User: How can a binder cover a site that combines an exposed strand edge, greasy side chains and an acidic patch? The target is the phosphinothricin acetyltransferase YwnH from Pseudomonadota.

Target sequence: MSAFSIRPATAADFPAIVAIYNSTVASRQSNADLQPVTVAERQAWFAAHSGNRPLFVVCDADGAVCAWSSFSDFYPRTAYHISAEISIYVAPERRGIGLGGQLLDFMLDEAPALGIRKVLAFIFAHNAPSLALFRARGFADWGLLPQVCDLQSFTADIVILGKSL

Starting minibinder: MGRAVFVPTLEYLEWSLRYLVEDYGRKIAEAIAAGGEDSEEKVEEYRAELERLLVDAVRKYIRRLREAEEALEEQRRRRRR

The two are predicted to dock like this:
Amino acid sequence: MSAFSIRPATAADFPAIVAIYNSTVASRQSNADLQPVTVAERQAWFAAHSGNRPLFVVCDADGAVCAWSSFSDFYPRTAYHISAEISIYVAPERRGIGLGGQLLDFMLDEAPALGIRKVLAFIFAHNAPSLALFRARGFADWGLLPQVCDLQSFTADIVILGKSL
Amino acid sequence: MGRAVFVPTLEYLEWSLRYLVEDYGRKIAEAIAAGGEDSEEKVEEYRAELERLLVDAVRKYIRRLREAEEALEEQRRRRRR
């Protein structure tokens, strides 16, 4: 099981995308949501992924969604159109086989044609695997936001990793 | 376990081409609608740029497909050893 397809997400993928996202909520490892989200709650977020802000899914040979990645606006002003936030999520049972790194490589290769010159990743300082993934691909420390995220049991720092294309 | 190999799909290629056509179609339409003495020059610049980008998108798709095929063949060769 070593071949995976990659394509733009469709509405049929949204439940799987949400399920993968939700797999990280309880651990407080990868995102700031404190409770699982629903497809309905994320409709506007899904709709925002068109044009130069794509949402891609990675599927196995059976068509099951194993990972996803997106580019999003990180700030809502036209002057920032050259910069995008990247998100990468891998299903828990598919971690450790290089999907995240290859998906990051794919997204970085796509970015120039979308007019993206700067890629930003906002990563919890305690998320060592994610930090290592991005740093291995030439992302640099562009900022640190200390104690900005209340995860209830603790307050988290956000590392801003950035890459110029 | 072998490393993951991403195989590009026709859906990915279709998305790439549609994005370019939509983006440049809008730019061309705006240049025509605005008019002005340099309207035809802007339209020609966008047309030439779009043509180049469409060819580049197809070349990228073929390159990725070829790279995926090579990686899968290498994995099969290693397993037979």

Expert: Such a site offers backbone hydrogen bonds, nonpolar packing and salt bridges. The starting binder pairs a short strand with the target's edge around F4 and I6, lays its first helix over target F56 and L114, and faces target D109 and E110 with its second. All structures and binding effects here are computed, not observed.

User: The first design is A4E+F6T+W15F. Binder A4 touches target F4, L99 and Q102; binder F6 nestles among target F4, I6, V58 and L103; binder W15 covers target P8, P54, F56 and L114. Should I expect binding to stay intact?

Expert: No, it is predicted to be far worse, with no reliable placement of the binder. Shrinking two large aromatics probably removes important packing, though no single change can be blamed.

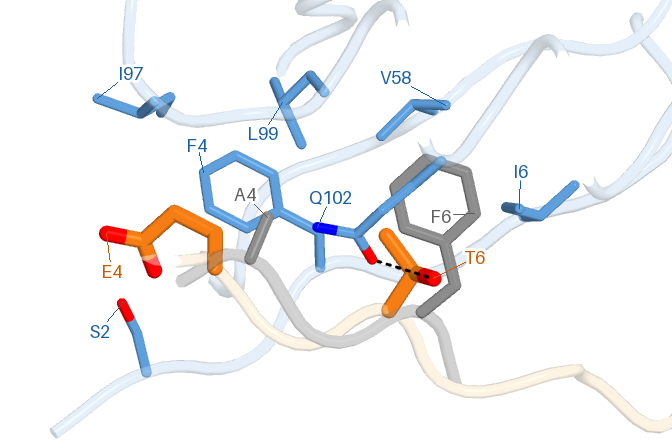
Binder F6T and A4E near target F4, I6 and Q102, with old side chains gray, new ones orange and target residues blue. Only one of the repeated predictions is pictured each time, with dashes for its possible hydrogen bonds; a bond that most other predictions lack is treated as absent in the text.

User: Binder L53, in the second helix, has no lasting target contact. If L53Y were the only difference from the start, would binding remain the same?

Expert: No, predicted binding increases, making this the best design so far. Y53 rests on target P112 and A113 and hydrogen bonds to the P112 backbone. The longer side chain seems to bridge a gap that leucine cannot.

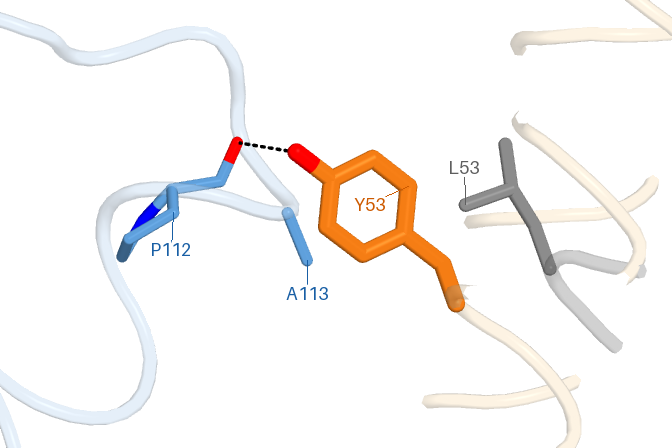
Binder L53Y beside target P112 and A113.

User: With Y53 carried forward, would A4E+A71I hold the target more firmly? Binder A4, in a loop, lies against target F4, I97 and L99, its backbone bonding to I97 and Q102. Binder A71 makes no steady contact.

Expert: No, far less firmly in the prediction. E4 hydrogen bonds to target L99 and Q102 but loses I97, while I71 stays unengaged. Glutamate may fit this largely nonpolar corner poorly, although its effect is not isolated.

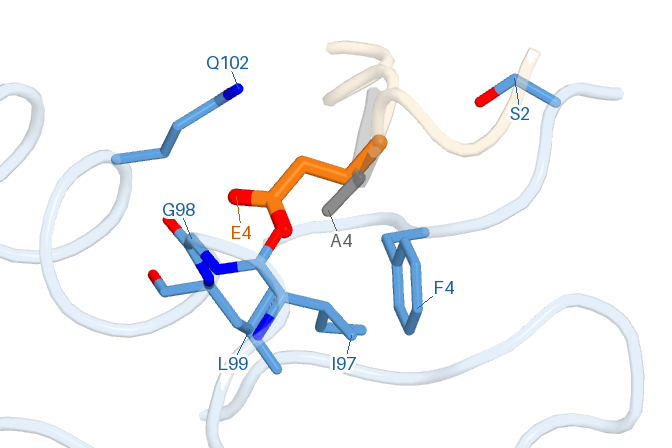
Binder A4E among target F4, I97, L99 and Q102.

User: Binder E11, in the first helix, leans on target R7. Give me a call on E11L: keep, cut, or indifferent?

Expert: Cut; predicted binding worsens greatly. L11 still touches target R7 but cannot complement its charge, a plausible cost. Binder Y53 also loses target P112, despite added backbone bonds along the strand.

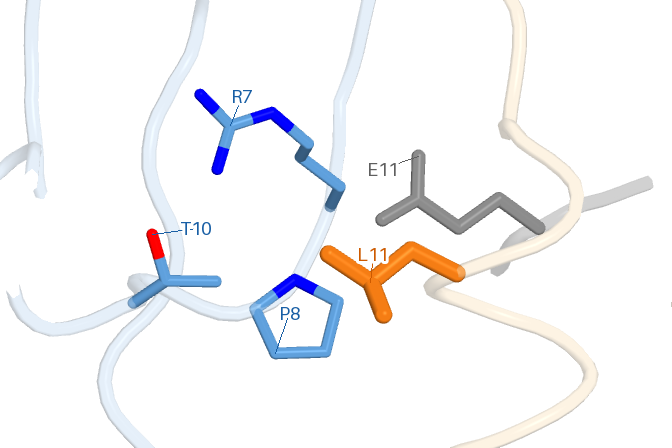
Binder E11L near target R7, P8 and T10.

User: Binder K60 bonds to the backbone of target D109 and forms a salt bridge with E110. Does K60R reduce affinity?

Expert: Yes, modelled affinity drops sharply. R60 keeps the salt bridge but loses the backbone hydrogen bond. Charge alone appears insufficient, and lysine's compact tip may fit better.

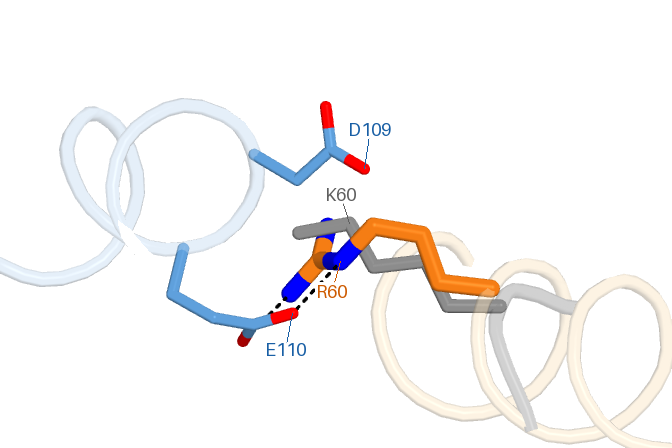
Binder K60R facing target D109 and E110.

User: Should G2D+Y12G+Y53F leave binding intact? Binder G2 grazes target I97; binder Y12 covers target F56 and F106 and bonds to E110; binder Y53 bonds to target P112.

Expert: No, binding is expected to worsen. G12 has no steady contact, D2 only skims the target, and F53 still packs but lacks the hydroxyl for hydrogen bonding. Either tyrosine's loss could contribute.

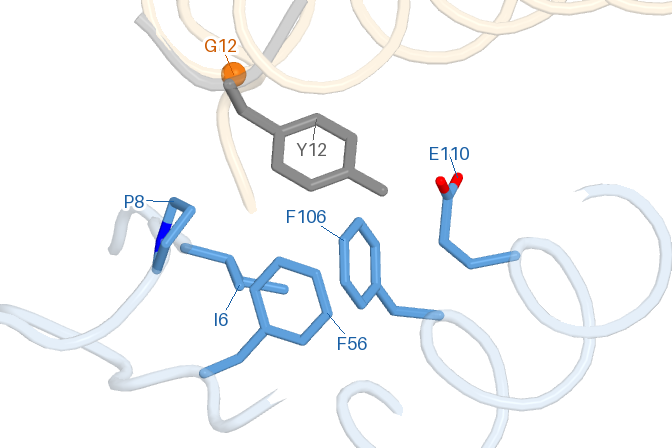
Binder Y12G near target F56, F106 and E110.

User: Would binding remain the same with Y12F+W15Q+K60E? Binder Y12 and K60 both engage target E110, and binder W15 covers target P8, P54 and F56.

Expert: No, computed binding falls steeply, and no convincing complex forms. Glutamate would face the target's acidic pair and glutamine would replace a broad nonpolar ring, both plausible penalties.

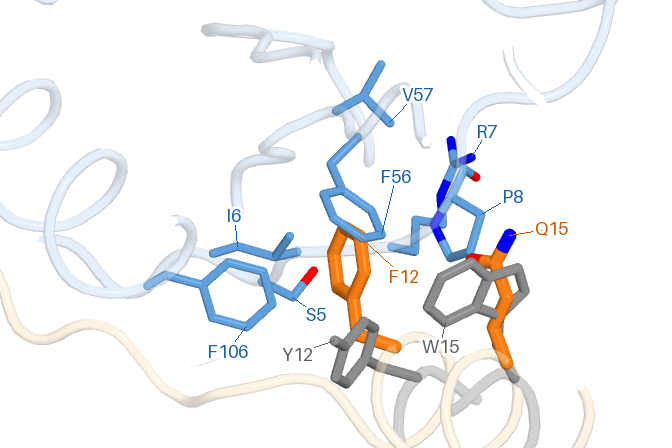
Binder Y12F and W15Q, overlaid on the earlier design's pose, near target P8, F56 and F106.

User: Would R3I+Y12N+K60Y grip more firmly? Binder R3 brushes target S2 and the I97 region, while binder Y12 and K60 meet target E110 as before.

Expert: No, the predicted grip is far weaker, again without a dependable pose. Losing the lysine's charge pairing may matter, but the changes cannot be separated.

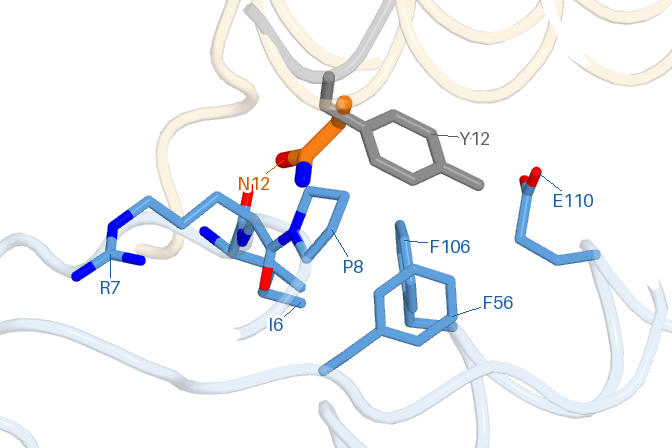
Binder Y12N, overlaid on the earlier design's pose, near target F56, F106 and E110.

User: Keep or cut Y53F+K60T+R63K? Binder Y53 bonds to target P112, and binder K60 and R63 form salt bridges with target E110 and D109, respectively.

Expert: Cut; modelled binding is much worse. F53 packs without its hydrogen bond, and neither T60 nor K63 holds a contact. The shorter side chains probably leave the acidic patch less well matched.

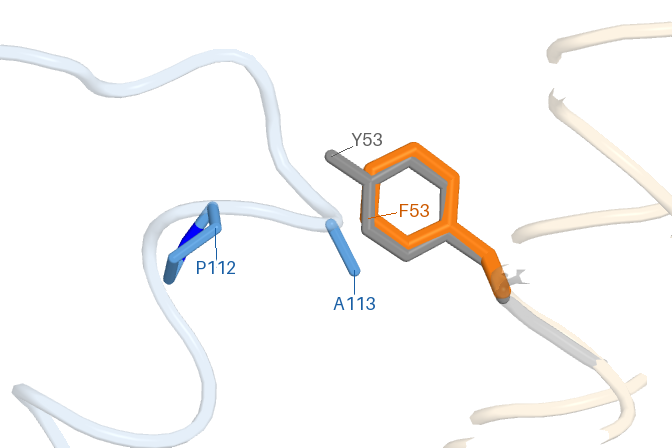
Binder Y53F beside target P112 and A113.

User: Does A4G+E11R+L20I reduce affinity? Binder A4 sits against target F4, I97 and L99, binder E11 meets target R7, and binder L20 grazes target A113.

Expert: Yes, predicted affinity decreases greatly. G4 loses alanine's packing, R11 puts a positive charge beside target R7, and I20 has no steady contact. Binder Y53 also loses target P112. Lost packing and charge repulsion could both contribute.

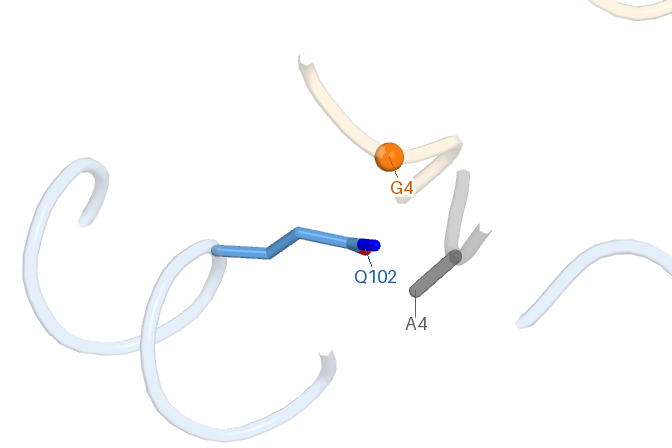
Binder A4G near target Q102, with the old binder overlaid on the new pose.

User: Should I expect F6L+S16M+Y19F to alter binding? Binder F6 fills the pocket around target F4, I6 and V58; binder S16 just reaches target E110; binder Y19 lies on target G51, N52 and L114.

Expert: Yes, for the better in the prediction, and this becomes the best design so far. L6 still occupies the pocket, F19 keeps the ring's contacts, and M16 reaches target A113 and L114. Binder V7 and T9 regain bonds to the backbone of target I6. Added nonpolar coverage and better strand pairing may explain the gain.

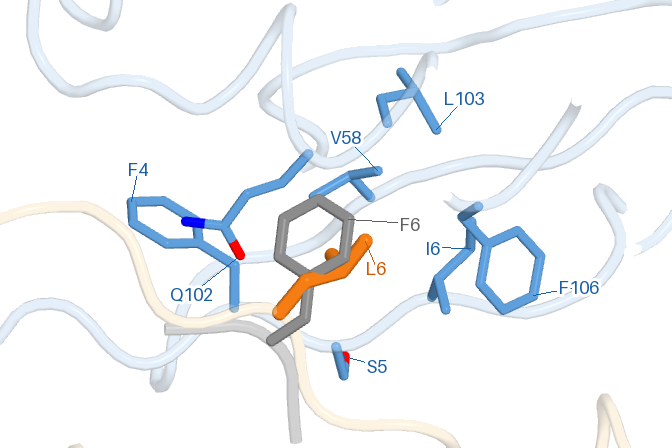
Binder F6L among target F4, I6, V58 and F106.

User: Building on that design, would binding remain the same with E45R? Binder E45, in the second helix, has no regular target partner.

Expert: Yes, it is predicted to stay about the same. R45 finds no partner either, which likely explains why reversing the charge matters little. The change is not retained.

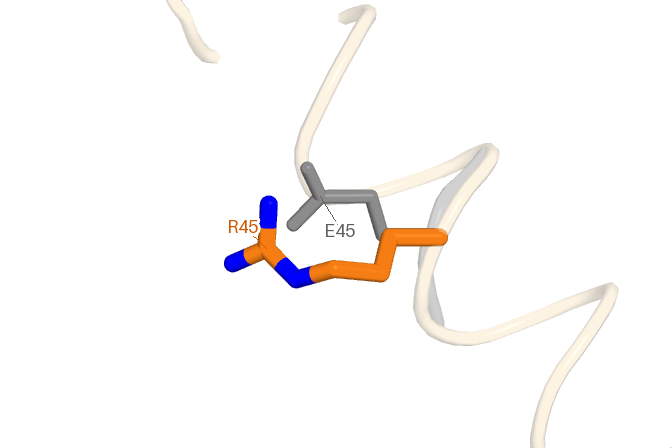
Binder E45R, with no target residue close enough to draw.

User: Binder F19 lies on target G51, N52 and L114. Would F19Y hold on more firmly?

Expert: No, about as firmly in the model, so F19 stays. Y19 adds a hydrogen bond to the backbone of target L114, perhaps only repaying the cost of taking its hydroxyl out of water. This suggests the earlier gain comes from F6L, S16M or both.

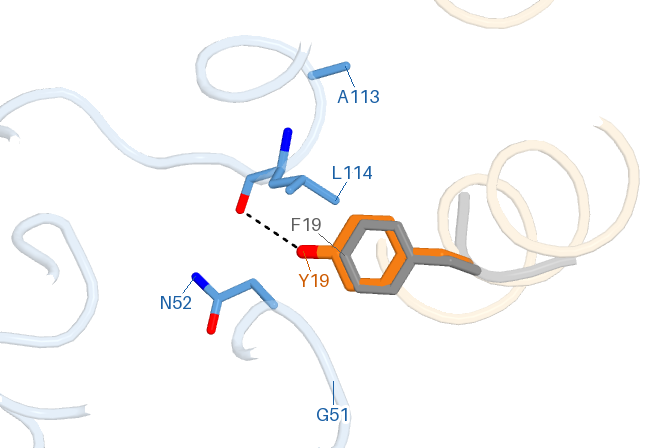
Binder F19Y beside target G51, N52 and L114.

User: What is your call on G2D+Y12G? Binder G2 now grazes target S2, while binder Y12 covers target F56 and F106 and bonds to E110.

Expert: Keep; predicted binding improves, giving a new best design so far. D2 and G12 hardly touch the target, so their own contacts do not explain it. Elsewhere, binder T9, M16 and Q75 gain contacts with target R7, E110 and S2, respectively, suggesting that the binder resettles. The earlier design containing this pair also has Y53F and lacks L6, M16 and F19, so either difference could explain the contrast.

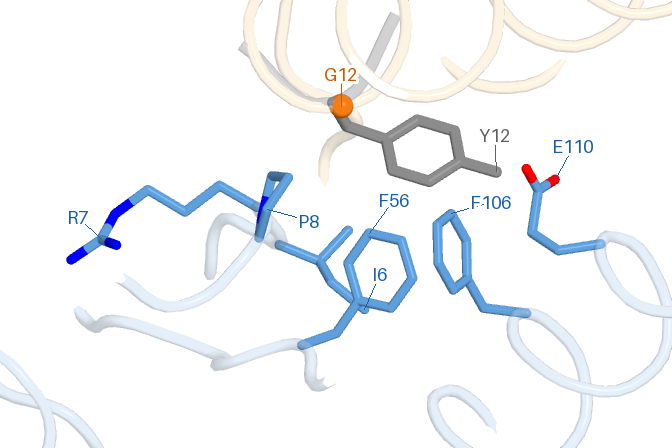
Binder Y12G near target P8, F56, F106 and E110.

User: From there, does E11K+F19V+L72G reduce affinity? Binder E11 now skims target R7 and P8, binder F19 covers target G51, N52 and L114, and binder L72 touches target A3.

Expert: Yes, computed affinity decreases. V19 keeps the same neighbors, G72 loses its contact, and binder W15 slips off target F56 and L114. Thinner packing may be responsible, as may K11's charge near target R7.

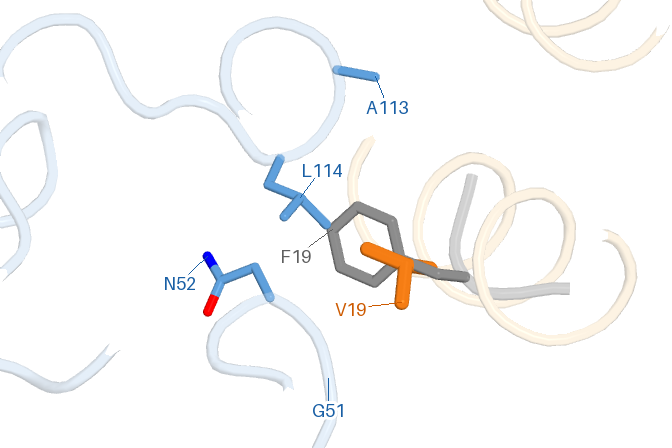
Binder F19V beside target G51, N52 and L114.

User: Should A4T+T9D+W15Y leave binding intact? Binder A4 fits against target F4, I97 and L99; binder T9 touches target S5, I6 and R7; binder W15 spans target P8, P54, F56 and L114.

Expert: No, expected binding worsens. T4 stops packing against target I97, D9 loses target S5, and Y15 trades target F56 and L114 for S50 and G51. Giving up that hydrophobic surface is one plausible cause.

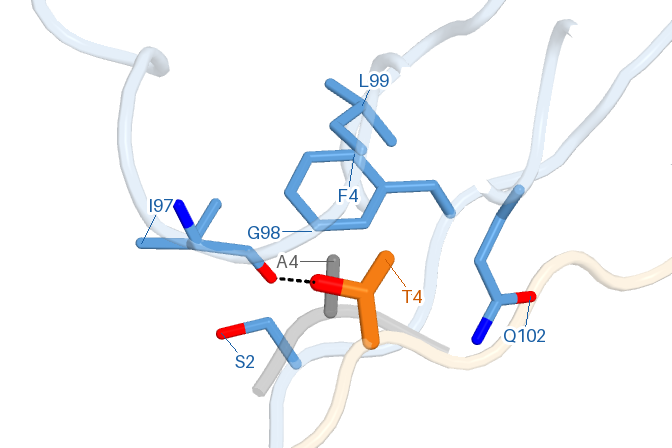
Binder A4T among target F4, I97, L99 and Q102.

User: If V5A+R64K were the only difference, would binding remain the same? Binder V5 pairs its backbone with target S2 and F4. Binder R64 rests on target F106 and forms salt bridges with D109 and E110.

Expert: No, predicted binding decreases. A5 preserves the backbone pairing, but K64 retains only target D109, and binder K60 loses its bridge to target E110. That points toward arginine's reach and broad charged group, without isolating them.

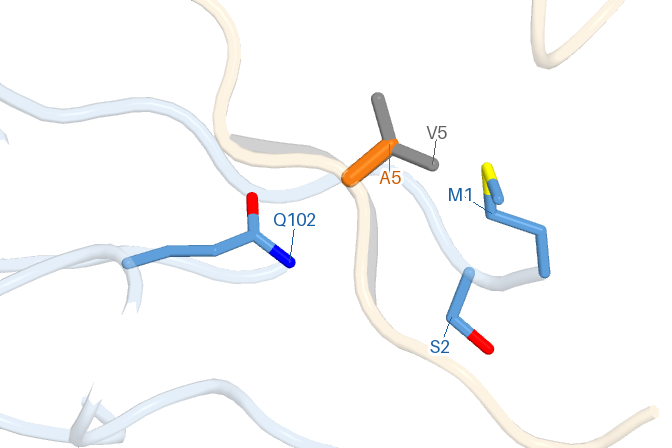
Binder V5A near target M1, S2 and Q102.

User: Would R63L+R64V hold on more firmly? Binder R63 pairs with target D109, and binder R64 engages target F106, D109 and E110.

Expert: No, far less firmly by prediction. Neither replacement maintains a target contact. The likely reason is that short nonpolar side chains cannot replace the salt bridges to the acidic patch.

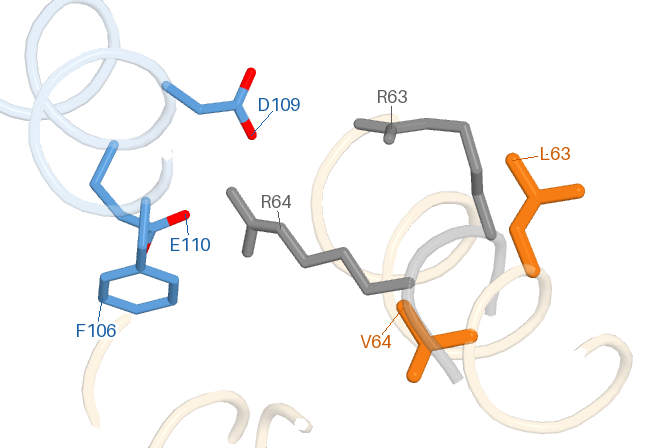
Binder R63L and R64V near target F106, D109 and E110.

User: Which design is best overall, and what does this target want?

Expert: The best carries G2D+F6L+Y12G+S16M+Y19F+L53Y. It is predicted to bind far better than the start, with a confidently modelled interface.

Final sequence: MDRAVLVPTLEGLEWMLRFLVEDYGRKIAEAIAAGGEDSEEKVEEYRAELERYLVDAVRKYIRRLREAEEALEEQRRRRRR

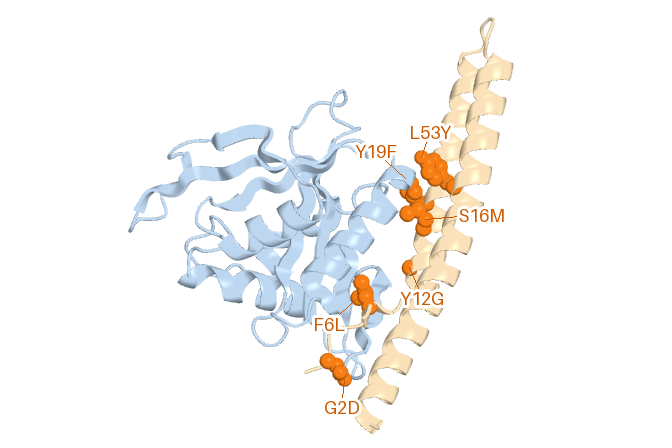
The final complex, with the target pale blue, the binder pale orange and side chains that differ from the start as orange spheres.

The predictions favor a binder strand whose V5 and V7 backbones pair with the target's edge, with a small alanine at binder position 4 and a hydrophobic residue such as leucine at 6. On the binder's first helix they favor broad nonpolar side chains: W15, M16 and either phenylalanine or tyrosine at 19, together covering the region around target F56 and L114. In that setting, binder position 12 needs no ring.

On the second helix they favor Y53 reaching the backbone of target P112, and K60, R63 and R64 facing target D109 and E110. They argue against removing those positive charges, and even against arginine at binder position 60. Replacing binder E11 with leucine is also disfavored. With less certainty, because the changes come in groups, the predictions discourage a positive charge at binder position 11, glycine or polar residues at 4, threonine at 6, and smaller side chains at 15.